# Fitting an antibody to a helical face of a Streptomyces carrier protein

The site on this Streptomyces carrier domain-containing protein posed a mixed chemical problem. Its helices displayed leucine, valine and tyrosine alongside glutamine, glutamate and arginine, so a binder had to cover greasy surface without stranding polar groups away from water.

Target sequence: MQKNAGAEATTLPWLQTTVREVLQLAESEEVAARTLRELAATSLQTVGVQYRILRESAVQVEMSELIGDTTVAELAALIDGRRQSAA

Starting antibody Fv: VH: QVQLQQSGPRLVRPSQTLSLTCAISGDSISSSSEAWSWIRQSPSRGLEWLGRTFYDNKWFNDYAVSVKSRITVNPDTSRNQFTLQLNSVTPEDTALYYCARETDAFFAFFPLYFDYWGQGTLVTVSS VL: QSALTQPASVSGSPGQSITISCTGTSSDIGSYNFVNWYQQHPDKAPKVLLYEVSKRPSGVSSRFSGSKSGNTASLTISGLQAEDQADYHCSSFDLKTGTVFGGGTKLTVL

Backbone model:
């Protein structure tokens, strides 16, 4: 879980941690520039990421957005955009 | 071998709280990767998942939308059991209530399937 | 009303094969491979037969098989036996509502 240091929630650091946890990757694994497919996520792990995003951010992302060519960094930007629109 | 043993009252008055307990043997309620659920069954609605509790560095809950405003599922690690509380019951809450273990082997956030079930408790909500 | 639609009843003779359907939506069966099947005999708790559409837990007969296409999952029981007479429930996952069940199918073995 990300610590809030300045009251600004940033999705990318949180999402990177989440992806590493769900996919059982090392804490040092570079994920931001990679897609879940490139990181070898299983279907179950991909749904796990989807579920965590909804639970932690209240943003629903679609499976097609997770299994496509979207990198973790791009996914974080998409989440941030939707959080701002929903506010 | 895992066993789930249910207990609790079988008759509850409308507007009161339905409370049931599920005691676990052969497994730990705080075991990572598993979730602990309540499911009910009635002739009119069939099986209906109500909610769950699970441990992943802290305790989490997920609840069905239909009961989210009235339900609480609590772990009790000292007794290795978990409880269902359903507030403000009506006769439509009359059902056979089951507790069950959810086998999400890795990230207790996936409703994979229910491999062990309690014996069932028929709860009647009536005046 | 159950989230997933199953036929209320099906019947077959010993030795035959039967199929039970389970129809959902694009938000559950159409999006996820978390389709499970449970067998329930009278006065007993449900017992899992299949998970993740077609996977069998240890101890479940290979006579039980599963598949899905689009928004519909199917349980097939081959070599039907008298003890297969029971209720059969499908379940799936919906991200917004959690686990969802079908209404159940009563199988009669004639």
């Amino acid at each position: 879980m990300q610590k809030n240091a300045g009251a600004e929630a940033t999705t990318l650091p949180w999402l990177q941690t989440t992806v590493r946890e769900v996919l059982q990757l090392a804490e040092s694994e570079e994920v931001a520039a990679r897609t879940l497919r490139e990181l070898a996520a299983t279907s179950l792990q991909t749904v796990g990421v989807q579920y965590r995003i909804l639970r932690e951010s209240a943003v629903q992302v679609e499976m097609s957005e997770l299994i496509g060519d979207t990198t973790v960094a791009e996914l974080a930007a998409l989440i941030d955009g939707r959080r701002q629109s929903a506010a | 071998q895992v066993q789930l043993q249910q207990s609790g009252p079988r008759l509850v008055r409308p507007s009161q709280t339905l409370s049931l307990t599920c005691a676990i043997s052969g497994d730990s309620i705080s075991s990572s990767s598993e979730a602990w659920s309540w499911i009910r069954q009635s002739p009119s609605r069939g099986l209906e998942w109500l909610g769950r509790t699970f441990y992943d560095n802290k305790w989490f809950n997920d609840y069905a939308v239909s009961v989210k405003s009235r339900i609480t599922v609590n772990p009790d690690t000292s007794r290795n059991q978990f409880t269902l509380q359903l507030n403000s019951v009506t006769p439509e809450d009359t059902a056979l209530y089951y507790c069950a273990r959810e086998t999400d082997a890795f990230f207790a956030f996936f409703p994979l399937y229910f491999d062990y079930w309690g014996q069932g408790t028929l709860v009647t909500v009536s005046s | 009303q159950s989230a997933l639609t199953q036929p209320a009843s099906v019947s077959g003779s010993p030795g035959q094969s039967i199929t039970i359907s389970c129809t959902g939506t694009s938000s559950d069966i159409g999006s996820y491979n978390f389709v499970n099947w449970y067998q329930q005999h009278p006065d007993k708790a449900p017992k899992v037969l299949l998970y993740e559409v077609s996977k069998r837990p240890s101890g479940v007969s290979s006579r039980f098989s599963g598949s899905k296409s689009g928004n519909t999952a199917s349980l097939t029981i081959s070599g039907l036996q008298a003890e297969d007479q029971a209720d059969y429930h499908c379940s799936s996952f919906d991200l917004k509502t959690g686990t969802v069940f079908g209404g159940g199918t009563k199988l009669t073995v004639l």

All structures and outcomes here came from computation, and none was measured at the bench. Residues are numbered sequentially along each chain.

## 1. Heavy-chain Asn57

Benchmarked against the starting design, heavy-chain asparagine 57 to lysine ranked higher for predicted binding. The start had no reliable pose, whereas the new CDR-H2 lysine formed a salt bridge with target Glu21. That charge pair probably helped orient the antibody, and the variant became the running best.

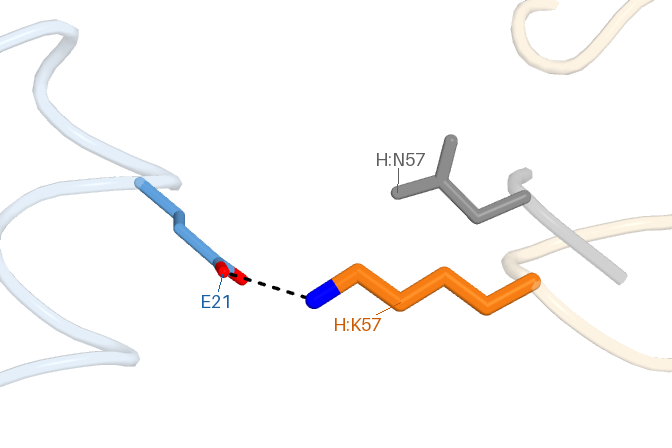
Heavy-chain asparagine 57 (gray) to lysine (orange), with target Glu21 (blue). Here and below, any dashes link polar atoms that lie close in one sampled model; only those that persist from model to model count as bonds in the text.

## 2. Heavy-chain Phe107 and Phe109, light-chain Leu95

Heavy-chain phenylalanine 107 to serine and phenylalanine 109 to glutamine, with light-chain leucine 95 to tyrosine, were predicted to be very detrimental relative to the running best. The CDR-H3 rings had brushed target Val22 and Arg52 and rested on Gln24, while the CDR-L3 leucine had nestled among target Gln50, Tyr51, Leu54 and Gln60. No dependable pose remained, and no single substitution could be blamed.

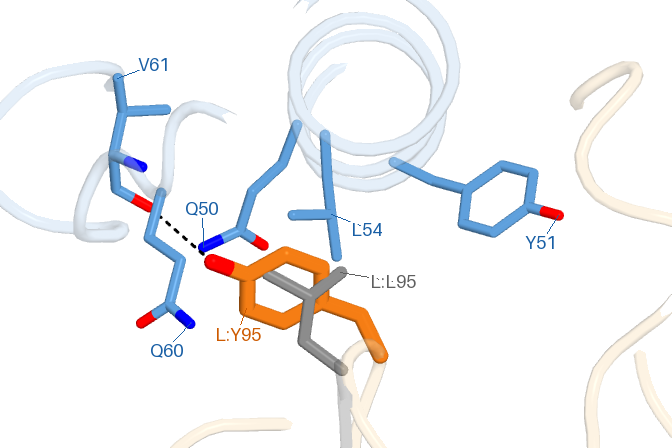
Light-chain leucine 95 to tyrosine, with target Gln50, Tyr51, Leu54 and Gln60.

## 3. Heavy-chain Ala105 and Phe106

Heavy-chain alanine 105 to leucine with phenylalanine 106 to proline was expected to leave the antibody less able to bind. In CDR-H3, the leucine reached target Leu44, but the proline gave up target Tyr51 and only grazed Gln24. The pose shifted, adding contacts further along the loop while separating heavy-chain Phe60 from target Arg55, apparently a poor trade.

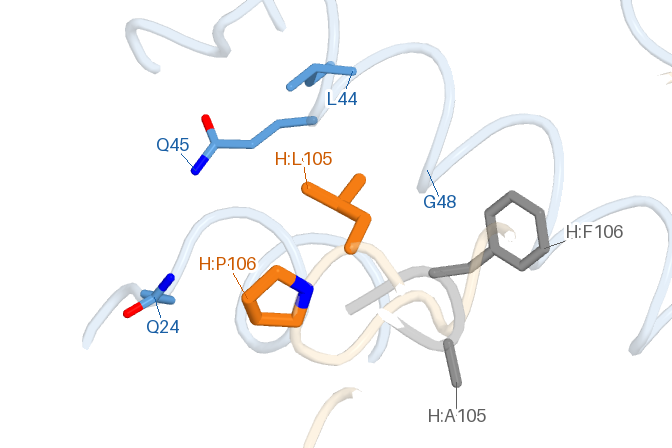
Heavy-chain alanine 105 to leucine and phenylalanine 106 to proline near target Gln24 and Leu44, with the old binder overlaid on the new pose.

## 4. Heavy-chain Phe110

Heavy-chain phenylalanine 110 to valine ranked about level with the running best for predicted binding. The CDR-H3 ring had only skimmed target Leu44, whereas valine sat against both Leu44 and Val47. The closer fit brought no evident advantage, so the running best stood.

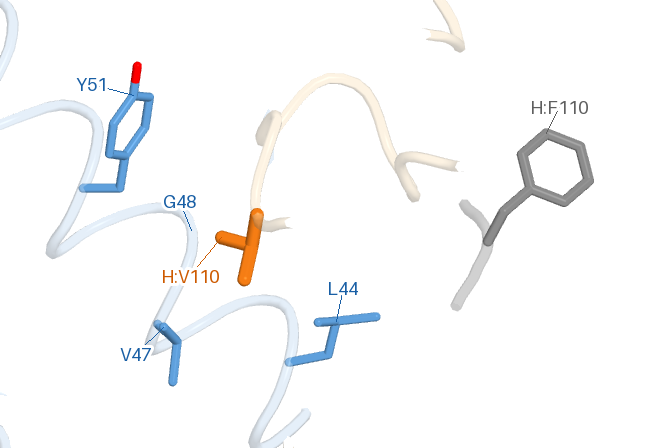
Heavy-chain phenylalanine 110 to valine near target Leu44 and Val47, with the old binder overlaid on the new pose.

## 5. Heavy-chain Asp104

Heavy-chain aspartate 104 to isoleucine was computed to be detrimental to binding. Neither CDR-H3 residue held a steady target contact, yet the pose moved. Heavy-chain Lys57 lost target Glu21, and heavy-chain Asp56 and Phe60 lost target Arg55. That arginine instead paired with heavy-chain Asp62 and approached the like-charged heavy-chain Arg52. The cost therefore seemed indirect.

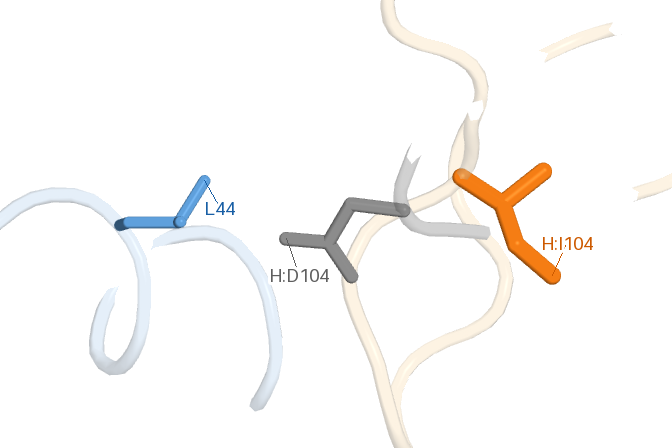
Heavy-chain aspartate 104 to isoleucine, with target Leu44.

## 6. Heavy-chain Ala108, light-chain Phe34 and Thr97

Heavy-chain alanine 108 to serine, with light-chain phenylalanine 34 to tyrosine and threonine 97 to valine, was expected to leave the antibody far less able to bind. The alanine had lain against target Leu44 and Gln45 and the CDR-L1 ring against Leu44 and Val47, while the threonine had no regular partner. The pose became uncertain, possibly because new hydroxyls faced nonpolar surface.

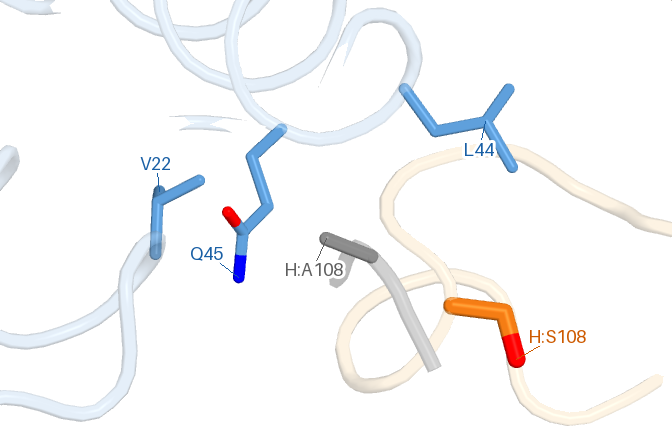
Heavy-chain alanine 108 to serine, with target Val22, Leu44 and Gln45.

## 7. Heavy-chain Phe107 and Ala108

Against the running best, heavy-chain phenylalanine 107 to glutamate with alanine 108 to histidine ranked far lower for predicted binding. The ring had lightly touched target Val22 and Arg52, and the alanine had fitted against Leu44 and Gln45. Added charge and crowding might both explain why no convincing pose emerged.

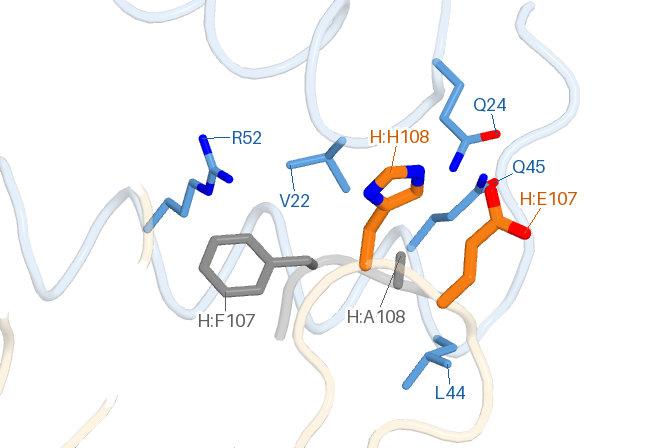
Heavy-chain phenylalanine 107 to glutamate and alanine 108 to histidine, overlaid on the earlier pose near target Val22, Leu44, Gln45 and Arg52.

## 8. Heavy-chain Arg52, light-chain Phe34 and Phe93

Heavy-chain arginine 52 to aspartate, with light-chain phenylalanine 34 to leucine and phenylalanine 93 to arginine, was predicted to be strongly detrimental. The CDR-H2 arginine had grazed target Tyr51, light-chain Phe34 had covered target Leu44 and Val47, and the CDR-L3 ring had just reached Val47. The variant could not be placed reliably. The charge changes were plausible culprits, though neither was isolated.

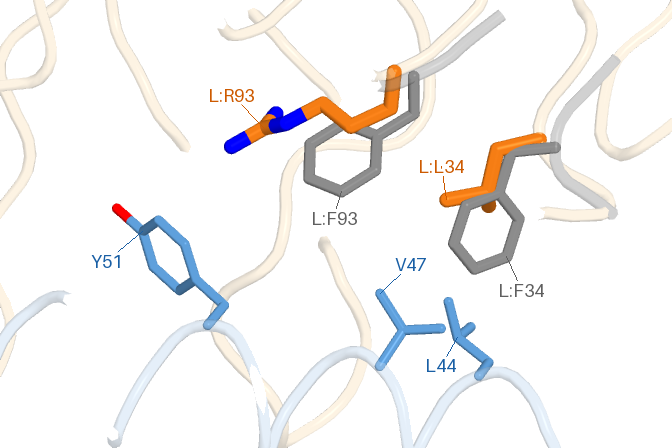
Light-chain phenylalanine 34 to leucine and phenylalanine 93 to arginine, with target Leu44, Val47 and Tyr51.

## 9. Heavy-chain Phe106

Heavy-chain phenylalanine 106 to serine was expected to leave the antibody less able to bind. The ring had leaned on target Tyr51, but serine found no lasting partner and the pose shifted. Lost packing or a more flexible CDR-H3 could have been responsible.

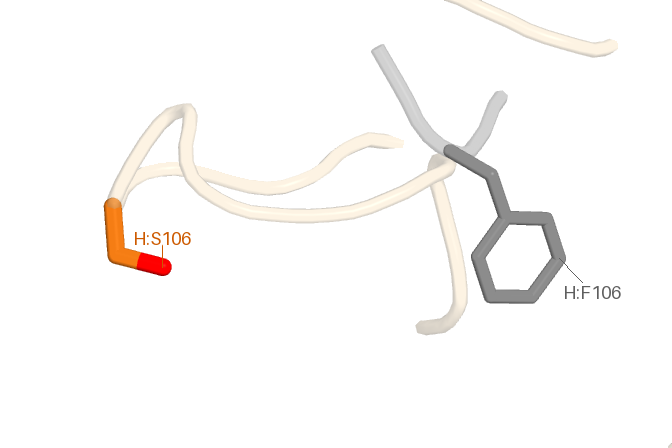
Heavy-chain phenylalanine 106 to serine, with the old binder overlaid on the new pose and no target residue near enough to draw.

## 10. Heavy-chain Phe107

Heavy-chain phenylalanine 107 to asparagine ranked below the running best for modelled binding. Asparagine kept the faint contact with target Val22 but lost Arg52, while heavy-chain Phe109 and Phe110 settled onto target Arg52 and Leu44. These contacts did not readily explain the decline.

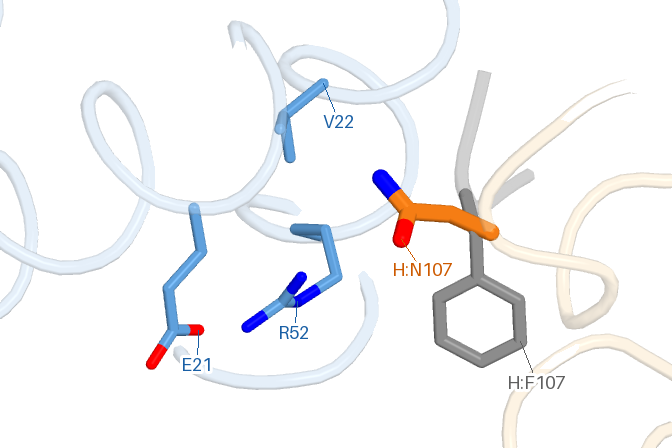
Heavy-chain phenylalanine 107 to asparagine, with target Glu21, Val22 and Arg52.

## 11. Heavy-chain Ala108

Heavy-chain alanine 108 to tryptophan was predicted to be detrimental relative to the running best. The methyl group had tucked against target Leu44 and Gln45, and the indole left no trustworthy pose. There was probably too little room for it.

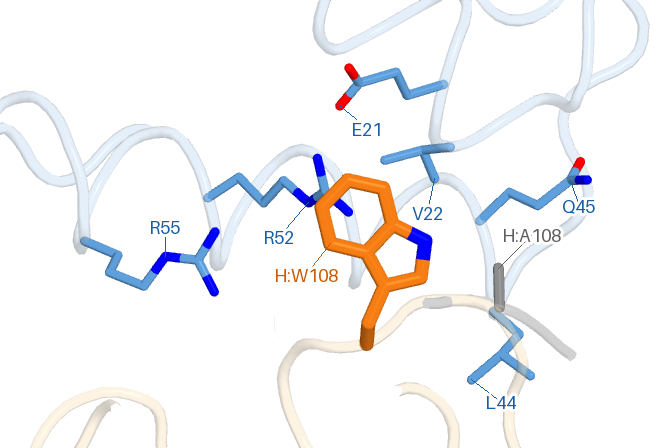
Heavy-chain alanine 108 to tryptophan, overlaid on the earlier pose near target Val22, Leu44 and Gln45.

## 12. Heavy-chain Asp56

Heavy-chain aspartate 56 to glutamate was expected to leave the antibody much less able to bind. The CDR-H2 aspartate had formed salt bridges with target Arg52 and Arg55, whereas glutamate left the pose unresolved. Since the charge was unchanged, side-chain length or loop geometry probably mattered.

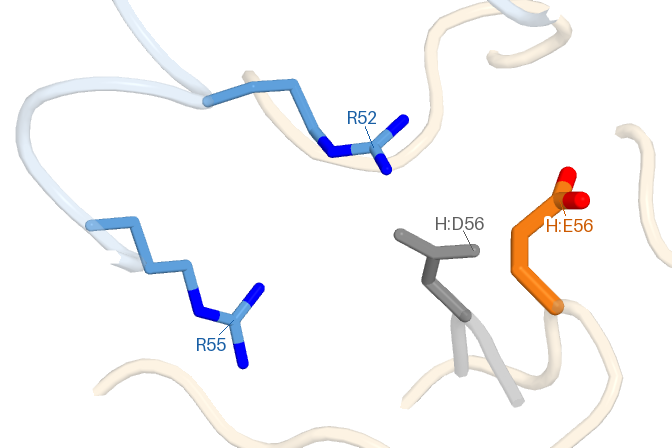
Heavy-chain aspartate 56 to glutamate, with target Arg52 and Arg55.

## 13. Heavy-chain Phe54

Benchmarked against the running best, heavy-chain phenylalanine 54 to glycine ranked lower for computed binding. The ring had pressed against target Tyr51, and glycine offered nothing in its place. Besides removing aromatic packing, it may have loosened CDR-H2.

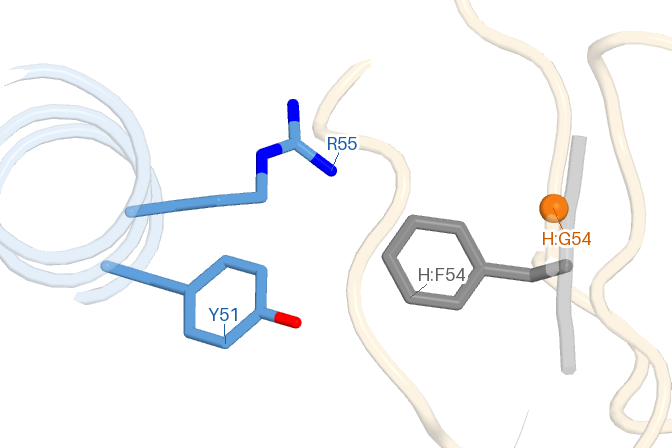
Heavy-chain phenylalanine 54 to glycine, with target Tyr51 and Arg55.

## 14. Heavy-chain Phe110, light-chain Phe34

Heavy-chain phenylalanine 110 to valine with light-chain phenylalanine 34 to leucine was predicted to benefit binding. Valine traded a glancing contact with target Leu44 for packing against Val47, while leucine touched both more lightly than its predecessor. Valine alone had been neutral, which pointed to the leucine or the pairing, perhaps through reduced crowding. Both substitutions were carried forward.

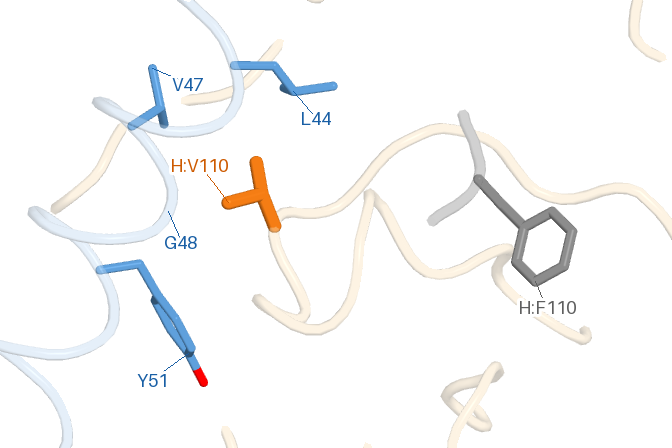
Heavy-chain phenylalanine 110 to valine near target Leu44, Val47 and Tyr51, with the old binder overlaid on the new pose.

## 15. Heavy-chain Phe54, light-chain Leu95 and Lys96

Heavy-chain phenylalanine 54 to proline, with light-chain leucine 95 to tryptophan and lysine 96 to phenylalanine, was expected to leave the antibody far less able to bind. The heavy-chain ring had met target Tyr51 and Arg55. The leucine had sat among target Gln50, Tyr51, Leu54 and Gln60, with the lysine also against Gln60. Reshaping both loops plausibly cost the variant its defined pose.

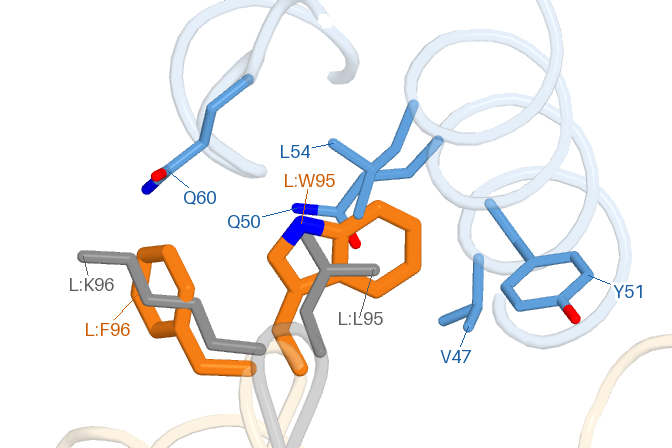
Light-chain leucine 95 to tryptophan and lysine 96 to phenylalanine, with target Gln50, Tyr51, Leu54 and Gln60.

## 16. Heavy-chain Ala105, light-chain Leu95

Heavy-chain alanine 105 to isoleucine with light-chain leucine 95 to glutamine ranked far below the running best for predicted binding. The alanine had by now come to rest on target Leu44, and the leucine had covered Tyr51 and Leu54. No clear pose survived. Burying an amide could have been costly, as could adding a beta-branched residue to CDR-H3.

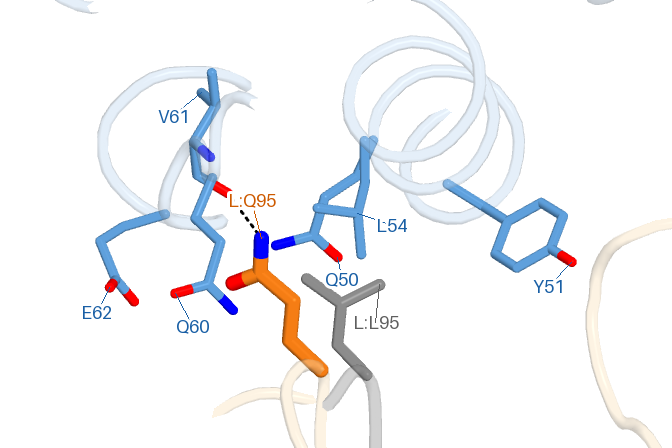
Light-chain leucine 95 to glutamine, with target Gln50, Tyr51, Leu54 and Gln60.

## 17. Heavy-chain Phe106

Heavy-chain phenylalanine 106 to proline was computed to be beneficial and joined the running best. The ring's contact, now with target Leu44, disappeared, and proline made no steady replacement. However, the heavy-chain Phe107 backbone gained a hydrogen bond to target Arg52, and heavy-chain Val110 met target Tyr51. Proline probably helped by shaping the loop.

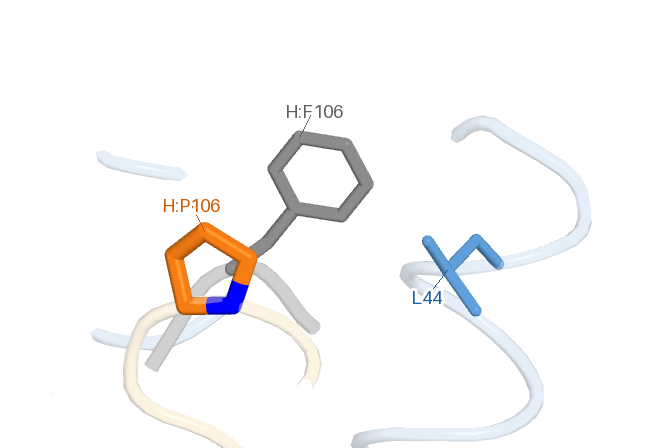
Heavy-chain phenylalanine 106 to proline, with target Leu44.

## 18. Heavy-chain Phe60, Asp104 and Ala105

Heavy-chain phenylalanine 60 to asparagine, aspartate 104 to isoleucine and alanine 105 to leucine were together expected to leave the antibody better able to bind, and were kept. The CDR-H2 asparagine only brushed target Arg55, where the ring had packed. Isoleucine, like aspartate, had no steady partner, and leucine maintained the contact with target Leu44.

Target Arg55 switched its salt bridge from heavy-chain Asp56 to Asp62 and neared the positive heavy-chain Arg52. Heavy-chain Asp62 lost its hydrogen bond to target Tyr51, while heavy-chain Phe109 settled against target Arg52. No substitution could be credited individually.

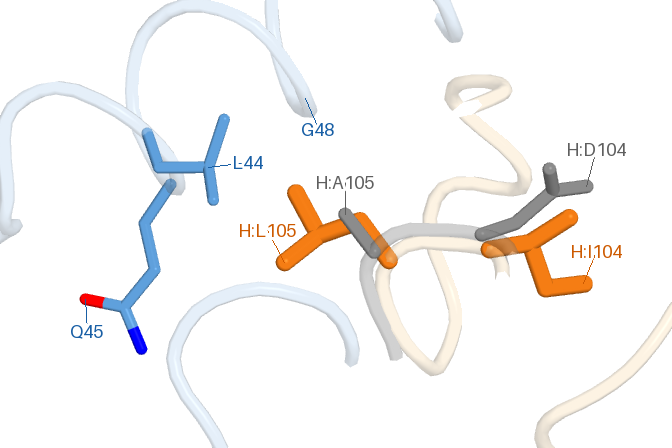
Heavy-chain aspartate 104 to isoleucine and alanine 105 to leucine, with target Leu44, Gln45 and Gly48.

## What the predictions favored

Trial 18 gave the overall best design, which had a confident modelled interface and ranked far above the start for predicted binding. It carried heavy-chain Lys57, Asn60, Ile104, Leu105, Pro106 and Val110, plus light-chain Leu34.

Final design: VH: QVQLQQSGPRLVRPSQTLSLTCAISGDSISSSSEAWSWIRQSPSRGLEWLGRTFYDKKWNNDYAVSVKSRITVNPDTSRNQFTLQLNSVTPEDTALYYCARETILPFAFVPLYFDYWGQGTLVTVSS VL: QSALTQPASVSGSPGQSITISCTGTSSDIGSYNLVNWYQQHPDKAPKVLLYEVSKRPSGVSSRFSGSKSGNTASLTISGLQAEDQADYHCSSFDLKTGTVFGGGTKLTVL

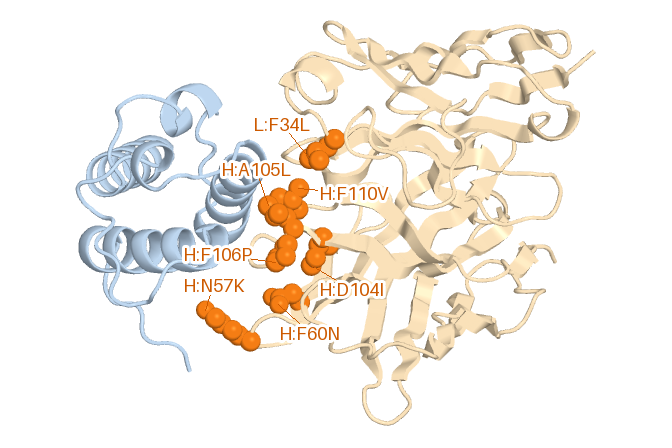
The final complex, with the target pale blue, the binder pale orange and side chains changed from the start as orange spheres.

The predictions favored hydrophobic cover over the middle of the site. Heavy-chain Leu105 and Leu112 and light-chain Leu34 covered target Leu44, while heavy-chain Val110 and Pro111 and light-chain Phe93 and Leu95 surrounded target Tyr51. Hydrogen bonds ran from heavy-chain Arg52 to target Tyr51 and from light-chain Tyr32 to target Gln50.

Around that core, they favored heavy-chain Lys57 opposite target Glu21 and an aspartate opposite target Arg55, ultimately the heavy-chain framework's Asp62. The heavy chain also fared best with phenylalanine at 54 and 107, aspartate at 56, proline at 106 and a small alanine at 108.

They argued against bulk at heavy-chain 108, a longer acid at 56 and losing the rings at 54 or 107. Every replacement of light-chain Leu95 fared badly too, though always alongside other substitutions. Context mattered, since heavy-chain Ile104, Leu105 and Pro106 and light-chain Leu34 all appeared in losing variants before being favored in different company.